# Mutations across the interface of a 78-residue minibinder against dihydrofolate reductase

The target is dihydrofolate reductase from a member of the Bacillota.

Target sequence: MSLSIIAAMDQNQLIGQNGKLPWKLPADLRYFKQTTMGSAIIMGRKTFESIGSPLAGRKNIILSKNKNYSAEGCEIIHSKKEILNRFLVQKKEAFIIGGLKIFQLFLPYCDKLYLTIIEHEFSGDTYFPEIDFDNWIKIQVKKGVTDCENPYEYYHNIYLRKKGK

Starting design, the minibinder: LSKQFYKDFKKFLLELIKEKDPEKQYKKLEGYLKSKGVDMKKFFKEFGMSLEDVKDDIKKGLFPSEMNYSMFRRGNIQ

Backbone model:
Amino acid sequence: MSLSIIAAMDQNQLIGQNGKLPWKLPADLRYFKQTTMGSAIIMGRKTFESIGSPLAGRKNIILSKNKNYSAEGCEIIHSKKEILNRFLVQKKEAFIIGGLKIFQLFLPYCDKLYLTIIEHEFSGDTYFPEIDFDNWIKIQVKKGVTDCENPYEYYHNIYLRKKGK
Amino acid sequence: LSKQFYKDFKKFLLELIKEKDPEKQYKKLEGYLKSKGVDMKKFFKEFGMSLEDVKDDIKKGLFPSEMNYSMFRRGNIQ
Repeated sequence: MSLSIIAAMDQNQLIGQNGKLPWKLPADLRYFKQTTMGSAIIMGRKTFESIGSPLAGRKNIILSKNKNYSAEGCEIIHSKKEILNRFLVQKKEAFIIGGLKIFQLFLPYCDKLYLTIIEHEFSGDTYFPEIDFDNWIKIQVKKGVTDCENPYEYYHNIYLRKKGK
Repeated sequence: LSKQFYKDFKKFLLELIKEKDPEKQYKKLEGYLKSKGVDMKKFFKEFGMSLEDVKDDIKKGLFPSEMNYSMFRRGNIQ
């Protein structure tokens, strides 16, 4: 086990609206930073280019089929198979951080899900891939702090894939 | 704050990465926001950061790349 997804979503698994989040939840930004610090993070090219710089303190890995693609401070990997060969057997955890296509590619192979679940219904156009939760054990439920900057009920949940699933 | 502000701020942050002295980096950040009429403490509070958090991230070399990610997550930049 060494490959995880980290993502935030509403109660219907919405992850975006027109390329942005429909909520402001700065506490989740801190959670993301704390959870991924010191680890490898894996993202699509479009996601990296939207951010514009590698995230410091983490090993930044970009999946791009373009063999000529390069980005300073990042490692480029060209196929799902290469990522799986590298990370499925490592003892150190690696995080899939998006976008949607990257979540779709790696969800079948990840052993662990770090999902922030916001108990609210937002309007949007982008949804996390279907999760068959019968294949997963919820090993953590941590209620986030609700306040004026974080005006939603939300949970940092962790799920572990059931053996043989 | 406007979409143009965040677009310009992202460009500023990409140049700010080049400043490796933490005290100089912080002063450049402070000066930039002041020149735009932005209250630095209030601005970073919207991202869940105190000014001490910003200073600590700068000393650890995590700023400004963490801020670029935070703005991306919130949809302030593309």

The structures and binding effects reported here are all computed predictions; none has been measured.

## Helix 1 and the loops

Trial 1 makes the mutation Lys10Glu in the starting design, which is the best design so far. Lys10 sits on the binder's helix 1, where its side chain hydrogen-bonds to the backbone of the target's Ser50. The variant ranks far lower in predicted binding, so the starting design is kept. The model finds no reliable placement for it, and Glu10 therefore has no contacts to describe. A likely reason is charge: a negative side chain replaces a positive one close to the target's own Glu49.

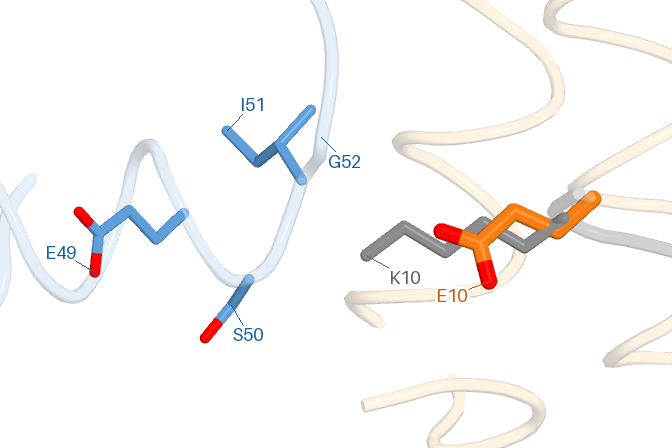
Close-up of Lys10Glu, with the old side chain in gray, the new one in orange and the target's Glu49, Ser50, Ile51 and Gly52 in blue. Only one of the repeated predictions is pictured each time, with dashes for its possible hydrogen bonds; a bond that most other predictions lack is treated as absent in the text.

Trial 2 turns to a binder loop with Gly61Leu. Gly61 has no side chain and makes only slight contact with the target's Ala56. With leucine here, the design ranks far lower than the best design so far and is not carried forward. Again the predicted complex is too uncertain to read contacts from. The added bulk may not suit a loop that holds a glycine at this point, though this is an inference from size alone.

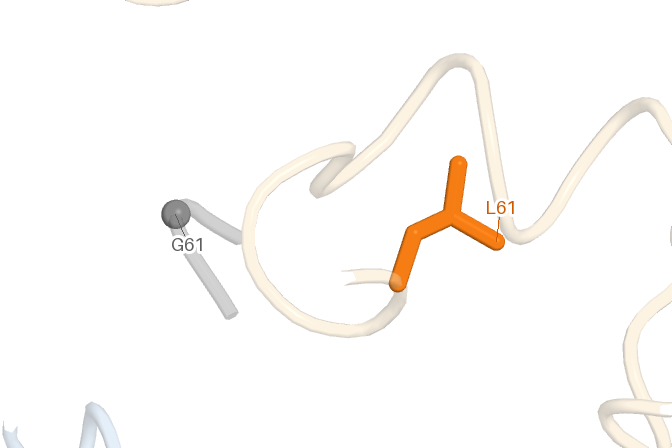
Close-up of Gly61Leu laid onto the earlier design's pose, with no target residue close enough to be drawn.

Trial 3 combines three mutations: Gly48Phe, Gly61Tyr and Gln78Asn. In the best design so far, the backbone of Gly48 hydrogen-bonds to the target's Arg30, Gly61 lightly touches Ala56, and Gln78, in the binder's C-terminal tail, lightly touches Glu49 and Ser50. The combination ranks far lower, and the starting design stays in place. No trustworthy pose emerges. Two large aromatic side chains replacing glycines may be hard to accommodate, but the trial cannot say which of the three mutations matters most.

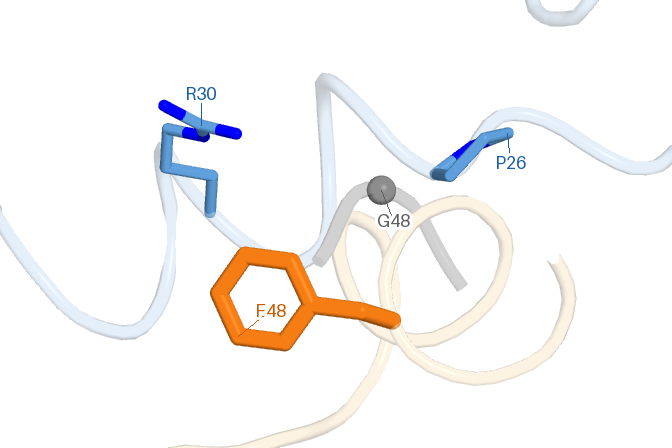
Close-up of Gly48Phe laid onto the earlier design's pose, with the target's Pro26 and Arg30.

## Helix 5, positions 68 and 74

Trial 4 makes the single mutation Asn68Leu on helix 5, near the binder's C-terminus. Asn68 packs against the target's Ile51 and hydrogen-bonds to Ser53. The leucine variant ranks higher in predicted binding and becomes the best design so far. Yet Leu68 makes only light contact with Ile51 and Ser53, and the hydrogen bond is gone. The listed contacts therefore do not explain the gain.

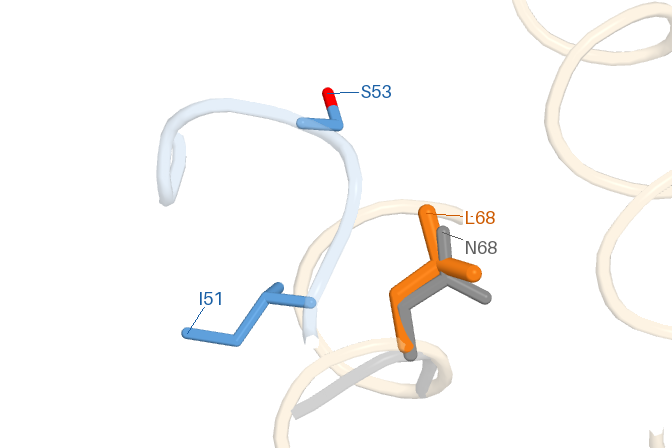
Close-up of Asn68Leu, with the target's Ile51 and Ser53.

Trial 5 keeps Leu68 and adds Arg74His, further along the same helix. Arg74 packs on the target's Lys24, placing two positive charges near each other. This variant also ranks higher, and His74 is carried forward. The new side chain packs on Lys24, Pro26 and Leu29, and it hydrogen-bonds to the backbone of the target's Leu25. Relief of the repulsion between like charges is a plausible reason, since histidine is much less often charged than arginine.

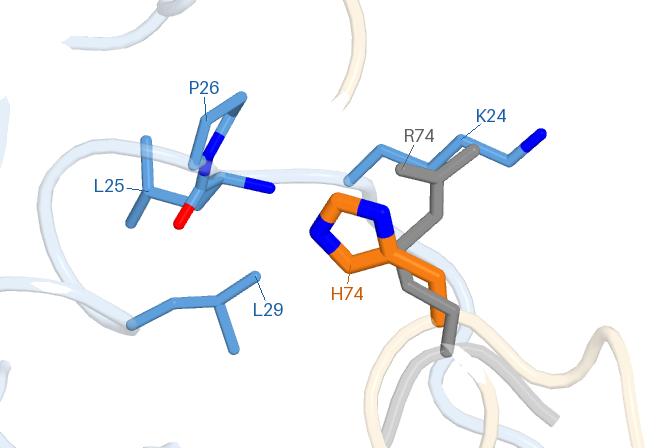
Close-up of Arg74His, with the target's Lys24, Leu25, Pro26 and Leu29.

## Helix 1 and two acidic positions

Trial 6 returns to helix 1 with Lys10Phe. In the best design so far, the Lys10 side chain hydrogen-bonds to the backbone of both Glu49 and Ser50 on the target. Phenylalanine sends the design far lower, and Lys10 is retained. Phe10 holds no lasting contact with the target. Elsewhere, the binder's Leu14 no longer packs on Gly52, Lys45 loses its salt bridge with Glu149, and Phe72 leaves Thr47, while Arg73 gains a backbone-to-backbone hydrogen bond with Leu21. The simplest inference is that a nonpolar ring cannot replace the lysine's hydrogen bonds.

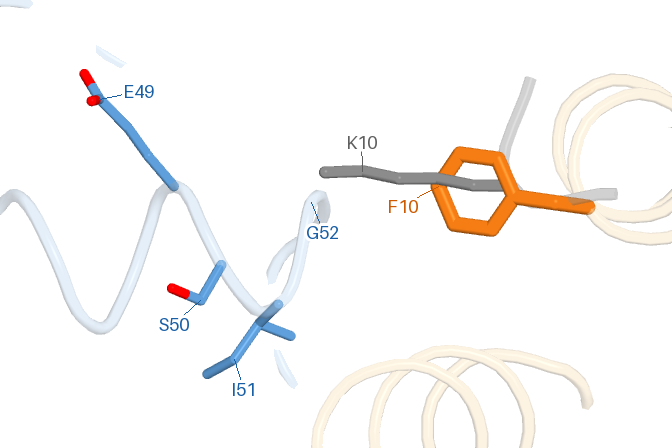
Close-up of Lys10Phe, with the target's Glu49, Ser50, Ile51 and Gly52.

Trial 7 tests Asp57Asn on the binder's helix 4. Asp57 forms a salt bridge with the target's Lys33. Compared with the best design so far, the variant ranks far lower, and the aspartate stays. The prediction gives no dependable position for Asn57. Asparagine is close to aspartate in size but carries no charge, so loss of the salt bridge is the likely cause.

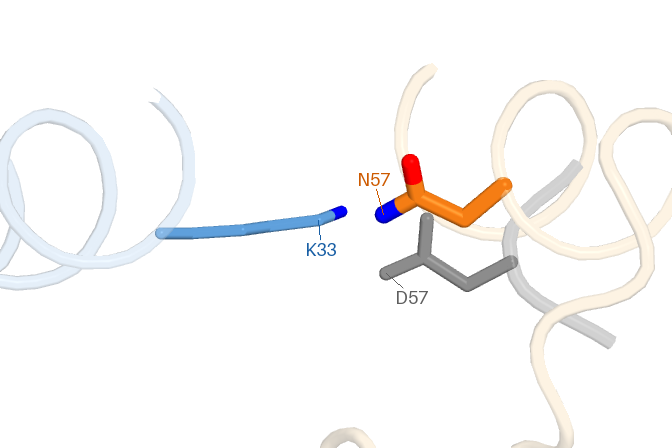
Close-up of Asp57Asn laid onto the earlier design's pose, with the target's Lys33.

Trial 8 reverses a charge on helix 5 with Glu66Lys. Glu66 packs on the target's Lys33 and forms a salt bridge with Arg58. The outcome is a far lower rank, and the mutation is dropped. The model does not commit to a binding pose, so the contacts of Lys66 are unknown. Placing a positive side chain beside two positive target residues probably replaces attraction with repulsion.

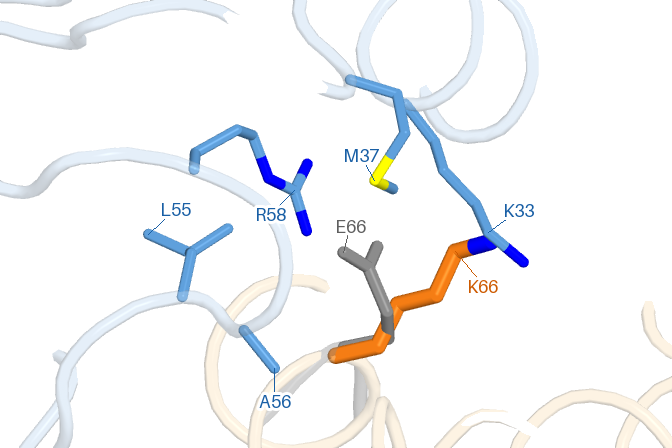
Close-up of Glu66Lys laid onto the earlier design's pose, with the target's Lys33, Met37, Leu55, Ala56 and Arg58.

## Helix 5 with its neighbors

Trial 9 brings together Phe47Tyr on helix 3 with Glu66Asp and His74Tyr on helix 5. Before the change, Phe47 lightly touches the target's Pro26 and Leu29. Glu66 packs on Lys33 and pairs with Arg58, while His74 packs on Lys24, Pro26 and Leu29 and hydrogen-bonds to the backbone of Leu25. The triple variant ranks higher and becomes the best design so far, carrying all three mutations forward.

Tyr47 keeps a light touch on Pro26, and Asp66 keeps both contacts of the glutamate. Tyr74 packs on Leu21, Lys24 and Leu29 and retains the hydrogen bond to Leu25. The binder's Glu46 also gains a salt bridge with Lys24, and Arg73 gains a backbone-to-backbone hydrogen bond with Leu21. These additions may contribute, but the gain belongs to the set and cannot be assigned to one mutation.

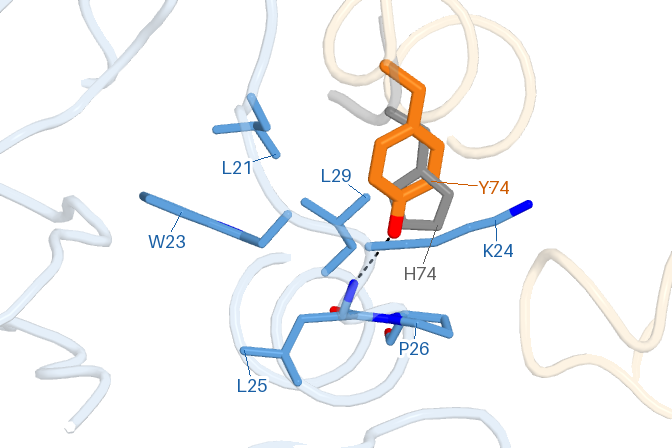
Close-up of His74Tyr, with the target's Leu21, Trp23, Lys24, Leu25, Pro26 and Leu29.

Trial 10 joins Ser65Ala on helix 5 to Ile77Met and Gln78Glu in the C-terminal tail. Ser65 packs on the target's Leu55, and its side chain hydrogen-bonds to the backbone of Ala56. Ile77 lightly touches Ser50 and Ile51, and Gln78 lightly touches Glu49 and Ser50. Together the mutations rank far lower, leaving the best design so far unchanged. The complex cannot be placed with confidence. Alanine lacks the hydroxyl group needed for serine's hydrogen bond, which may contribute, but the tail mutations are not separated from it.

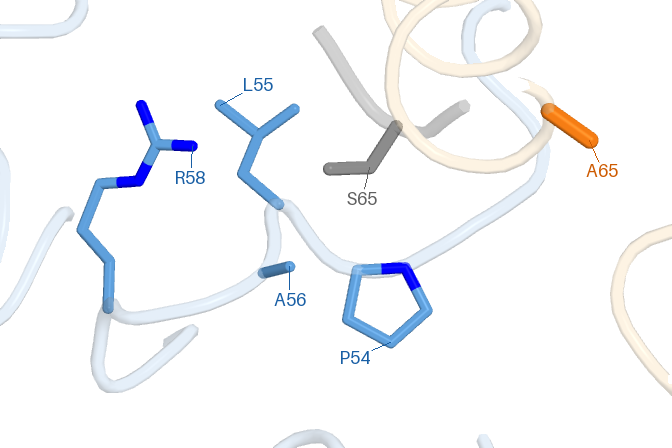
Close-up of Ser65Ala laid onto the earlier design's pose, with the target's Pro54, Leu55, Ala56 and Arg58.

Trial 11 combines Leu14Lys on helix 1, Tyr47Phe on helix 3 and Phe72Tyr on helix 5. Leu14 packs on the target's Gly52, Tyr47 lightly touches Pro26, and Phe72 packs on Thr47, Ser50 and Ile51. This variant ranks far lower, and none of its mutations is kept. Lys14 only grazes Gly52, whereas Phe47 and Tyr72 keep the contacts of the residues they replace. The weakened packing at position 14 is the one visible loss among them, but the trial does not show that it causes the drop.

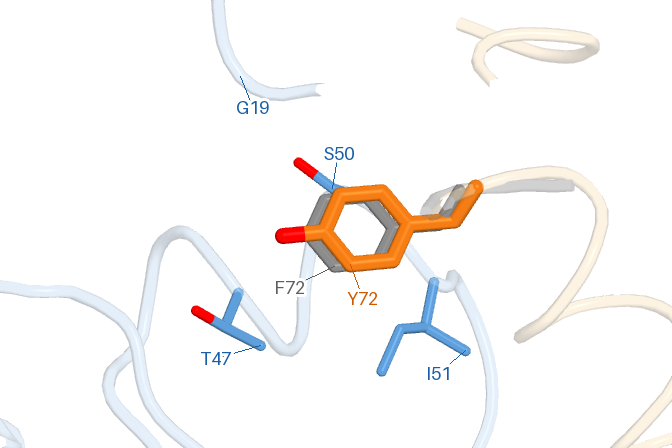
Close-up of Phe72Tyr, with the target's Gly19, Thr47, Ser50 and Ile51.

## Helix 3 and helix 1

Trial 12 makes Glu46Val on helix 3. In the best design so far, Glu46 forms a salt bridge with the target's Lys24. Valine ranks far lower, so the glutamate remains. Val46 makes only slight contact with Pro26. Two contacts appear elsewhere, with the binder's Tyr69 packing on Leu29 and Tyr74 on Trp23, but they do not rescue the prediction. Loss of the charge pair with Lys24 is the likely reason.

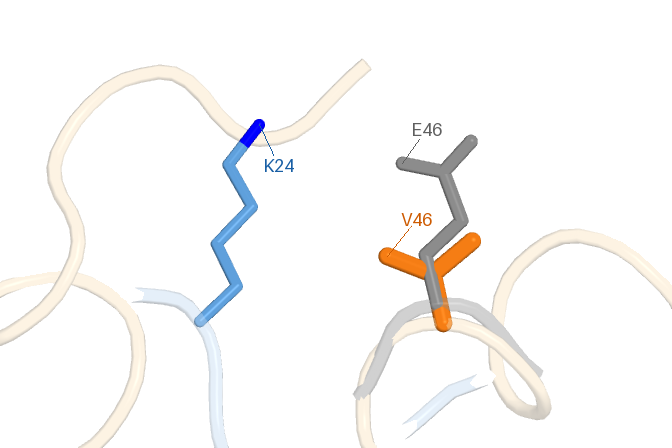
Close-up of Glu46Val, with the target's Lys24.

Trial 13 tests Lys10Leu on helix 1. The lysine side chain still hydrogen-bonds to the backbone of the target's Glu49 and Ser50. Leucine ranks far lower than the best design so far and is rejected. Leu10 settles into no stable contact, although the binder's Ser65 gains packing on Ala56. Like phenylalanine at this position, leucine has no polar group with which to replace the lysine's hydrogen bonds, a sensible explanation for the result.

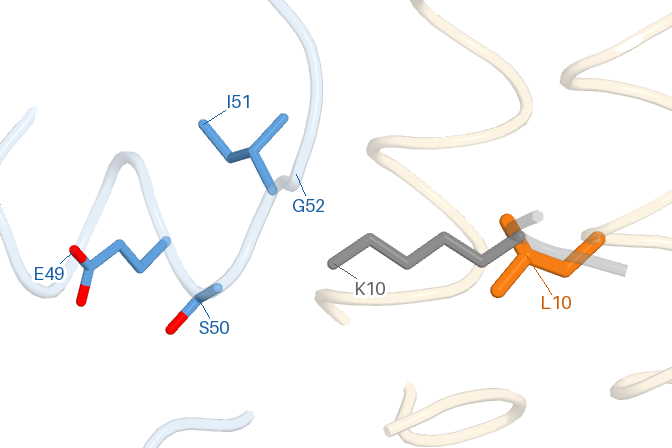
Close-up of Lys10Leu, with the target's Glu49, Ser50, Ile51 and Gly52.

## Helix 5, positions 72 and 73

Trial 14 makes Phe72Leu. The phenylalanine packs on the target's Thr47, Ser50 and Ile51. The leucine variant ranks lower, a plain loss rather than a large one, and Phe72 is kept. Leu72 still packs on Ser50 and Ile51 but no longer on Thr47. Its smaller, non-aromatic side chain probably covers less of this patch.

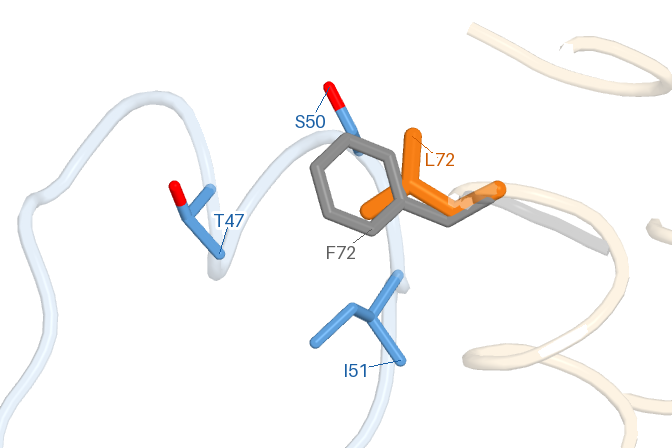
Close-up of Phe72Leu, with the target's Thr47, Ser50 and Ile51.

Trial 15 examines the next residue with Arg73Trp. Arg73 packs on the target's Leu21 and shares a backbone-to-backbone hydrogen bond with it. Tryptophan ranks far lower, and the best design so far keeps its arginine. Trp73 preserves that hydrogen bond and packs on both Lys20 and Leu21. Around it, Tyr69 gains packing on Leu29, but Phe72 loses Thr47 and Tyr74 loses Leu21. The bulky ring system may disturb its neighbors, making its own added contact a poor guide to the overall result.

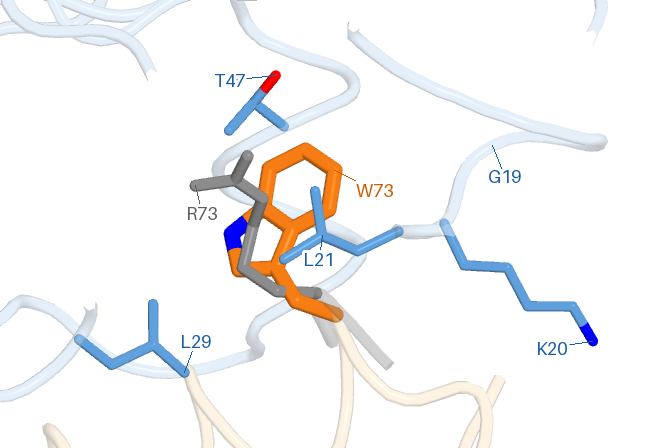
Close-up of Arg73Trp, with the target's Gly19, Lys20, Leu21, Leu29 and Thr47.

## Helix 3 and the loop after it

Trial 16 combines Lys45Leu on helix 3, Gly48Asn in the following loop and Gln78Arg in the tail. Lys45 packs on the target's Glu149 and forms a salt bridge with it. Gly48 uses its backbone to hydrogen-bond to Arg30, and Gln78 lightly touches Glu49 and Ser50. The trio ranks lower and is not adopted. Leu45 barely reaches Glu149, while Asn48 keeps the backbone hydrogen bond and adds packing on Pro26 and Ala27. Arg78 makes light contact with Asn18 and Ser50, and Ser65 gains packing on Ala56. With contacts both lost and gained, the cause remains unresolved.

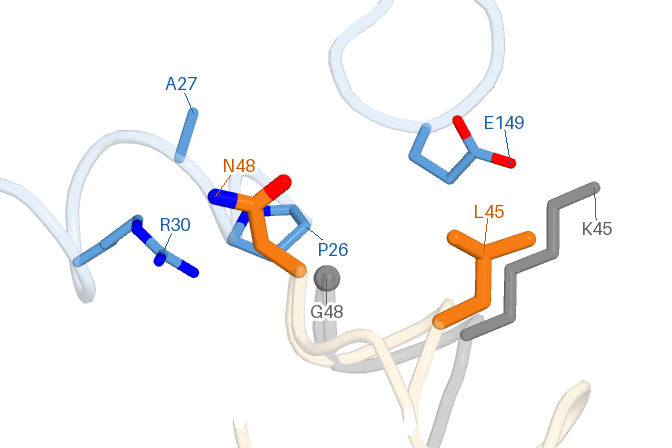
Close-up of Gly48Asn and Lys45Leu, with the target's Pro26, Ala27, Arg30 and Glu149.

Trial 17 isolates position 45 with Lys45Gly. The starting point is the same: Lys45 packs on the target's Glu149 and pairs with its charge. Glycine leaves the rank essentially unchanged, and the best design so far keeps its lysine. Gly45 has only a slight contact with Glu149 and no salt bridge. The prediction therefore seems to place little weight on this charge pair, so its loss alone is a weak explanation for the result of trial 16.

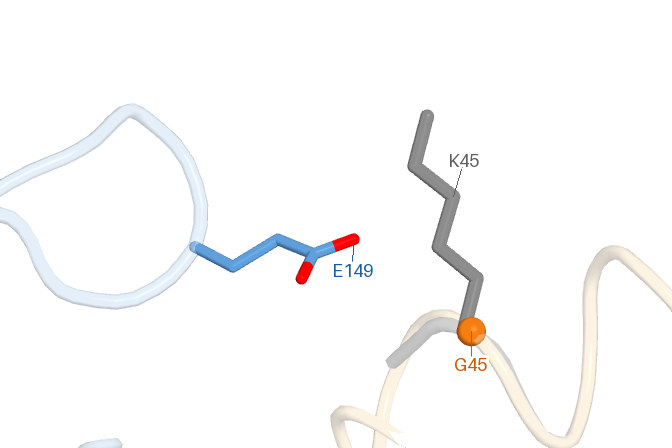
Close-up of Lys45Gly, with the target's Glu149.

## The final design and what the target favors

The overall best is the design from trial 9. It differs from the starting design by Phe47Tyr, Glu66Asp, Asn68Leu and Arg74Tyr, and it ranks far higher in predicted binding.

Final design: LSKQFYKDFKKFLLELIKEKDPEKQYKKLEGYLKSKGVDMKKFFKEYGMSLEDVKDDIKKGLFPSDMLYSMFRYGNIQ

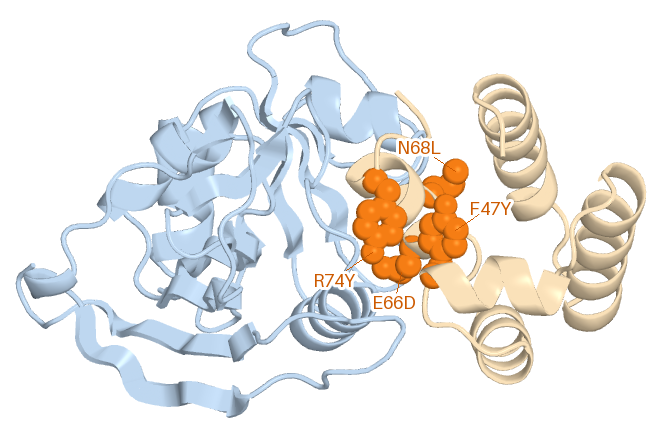
The whole final complex, with the target in pale blue, the binder in pale orange and the side chains that differ from the starting design as orange spheres.

The predictions favor a binder that matches the target's charges. Acidic side chains suit positions 46, 57 and 66, facing the target's Lys24, Lys33 and Arg58. Removing the charge at 46 or 57, or reversing it at 66, is strongly disfavored. Aspartate is accepted at 66 within a successful set. Position 45 is more forgiving: its salt bridge with Glu149 can be lost to glycine at no clear cost.

Position 10 calls for lysine, whose side chain reaches the backbone of Glu49 and Ser50; glutamate, phenylalanine and leucine all rank far lower. At 74, histidine improves on arginine beside Lys24, and tyrosine belongs to the later set that improves the design again. Both hydrogen-bond to the backbone of Leu25. Leucine is favored over asparagine at 68, for reasons the contacts leave open.

Phenylalanine at 72 covers Thr47, Ser50 and Ile51 better than leucine does, while tyrosine there has been tried only in a losing combination. Arginine is preferred to tryptophan at 73, and glycine to leucine at 61. The evidence for keeping Leu14, Gly48 and Ser65 is weaker, because their replacements were tested only alongside other mutations. Leu62 and Tyr69 also pack on the target in the final design, but neither has been varied. The main things to avoid are positive charge near Lys33 and Arg58, nonpolar replacements for Lys10, and added bulk judged only by the new contacts it makes.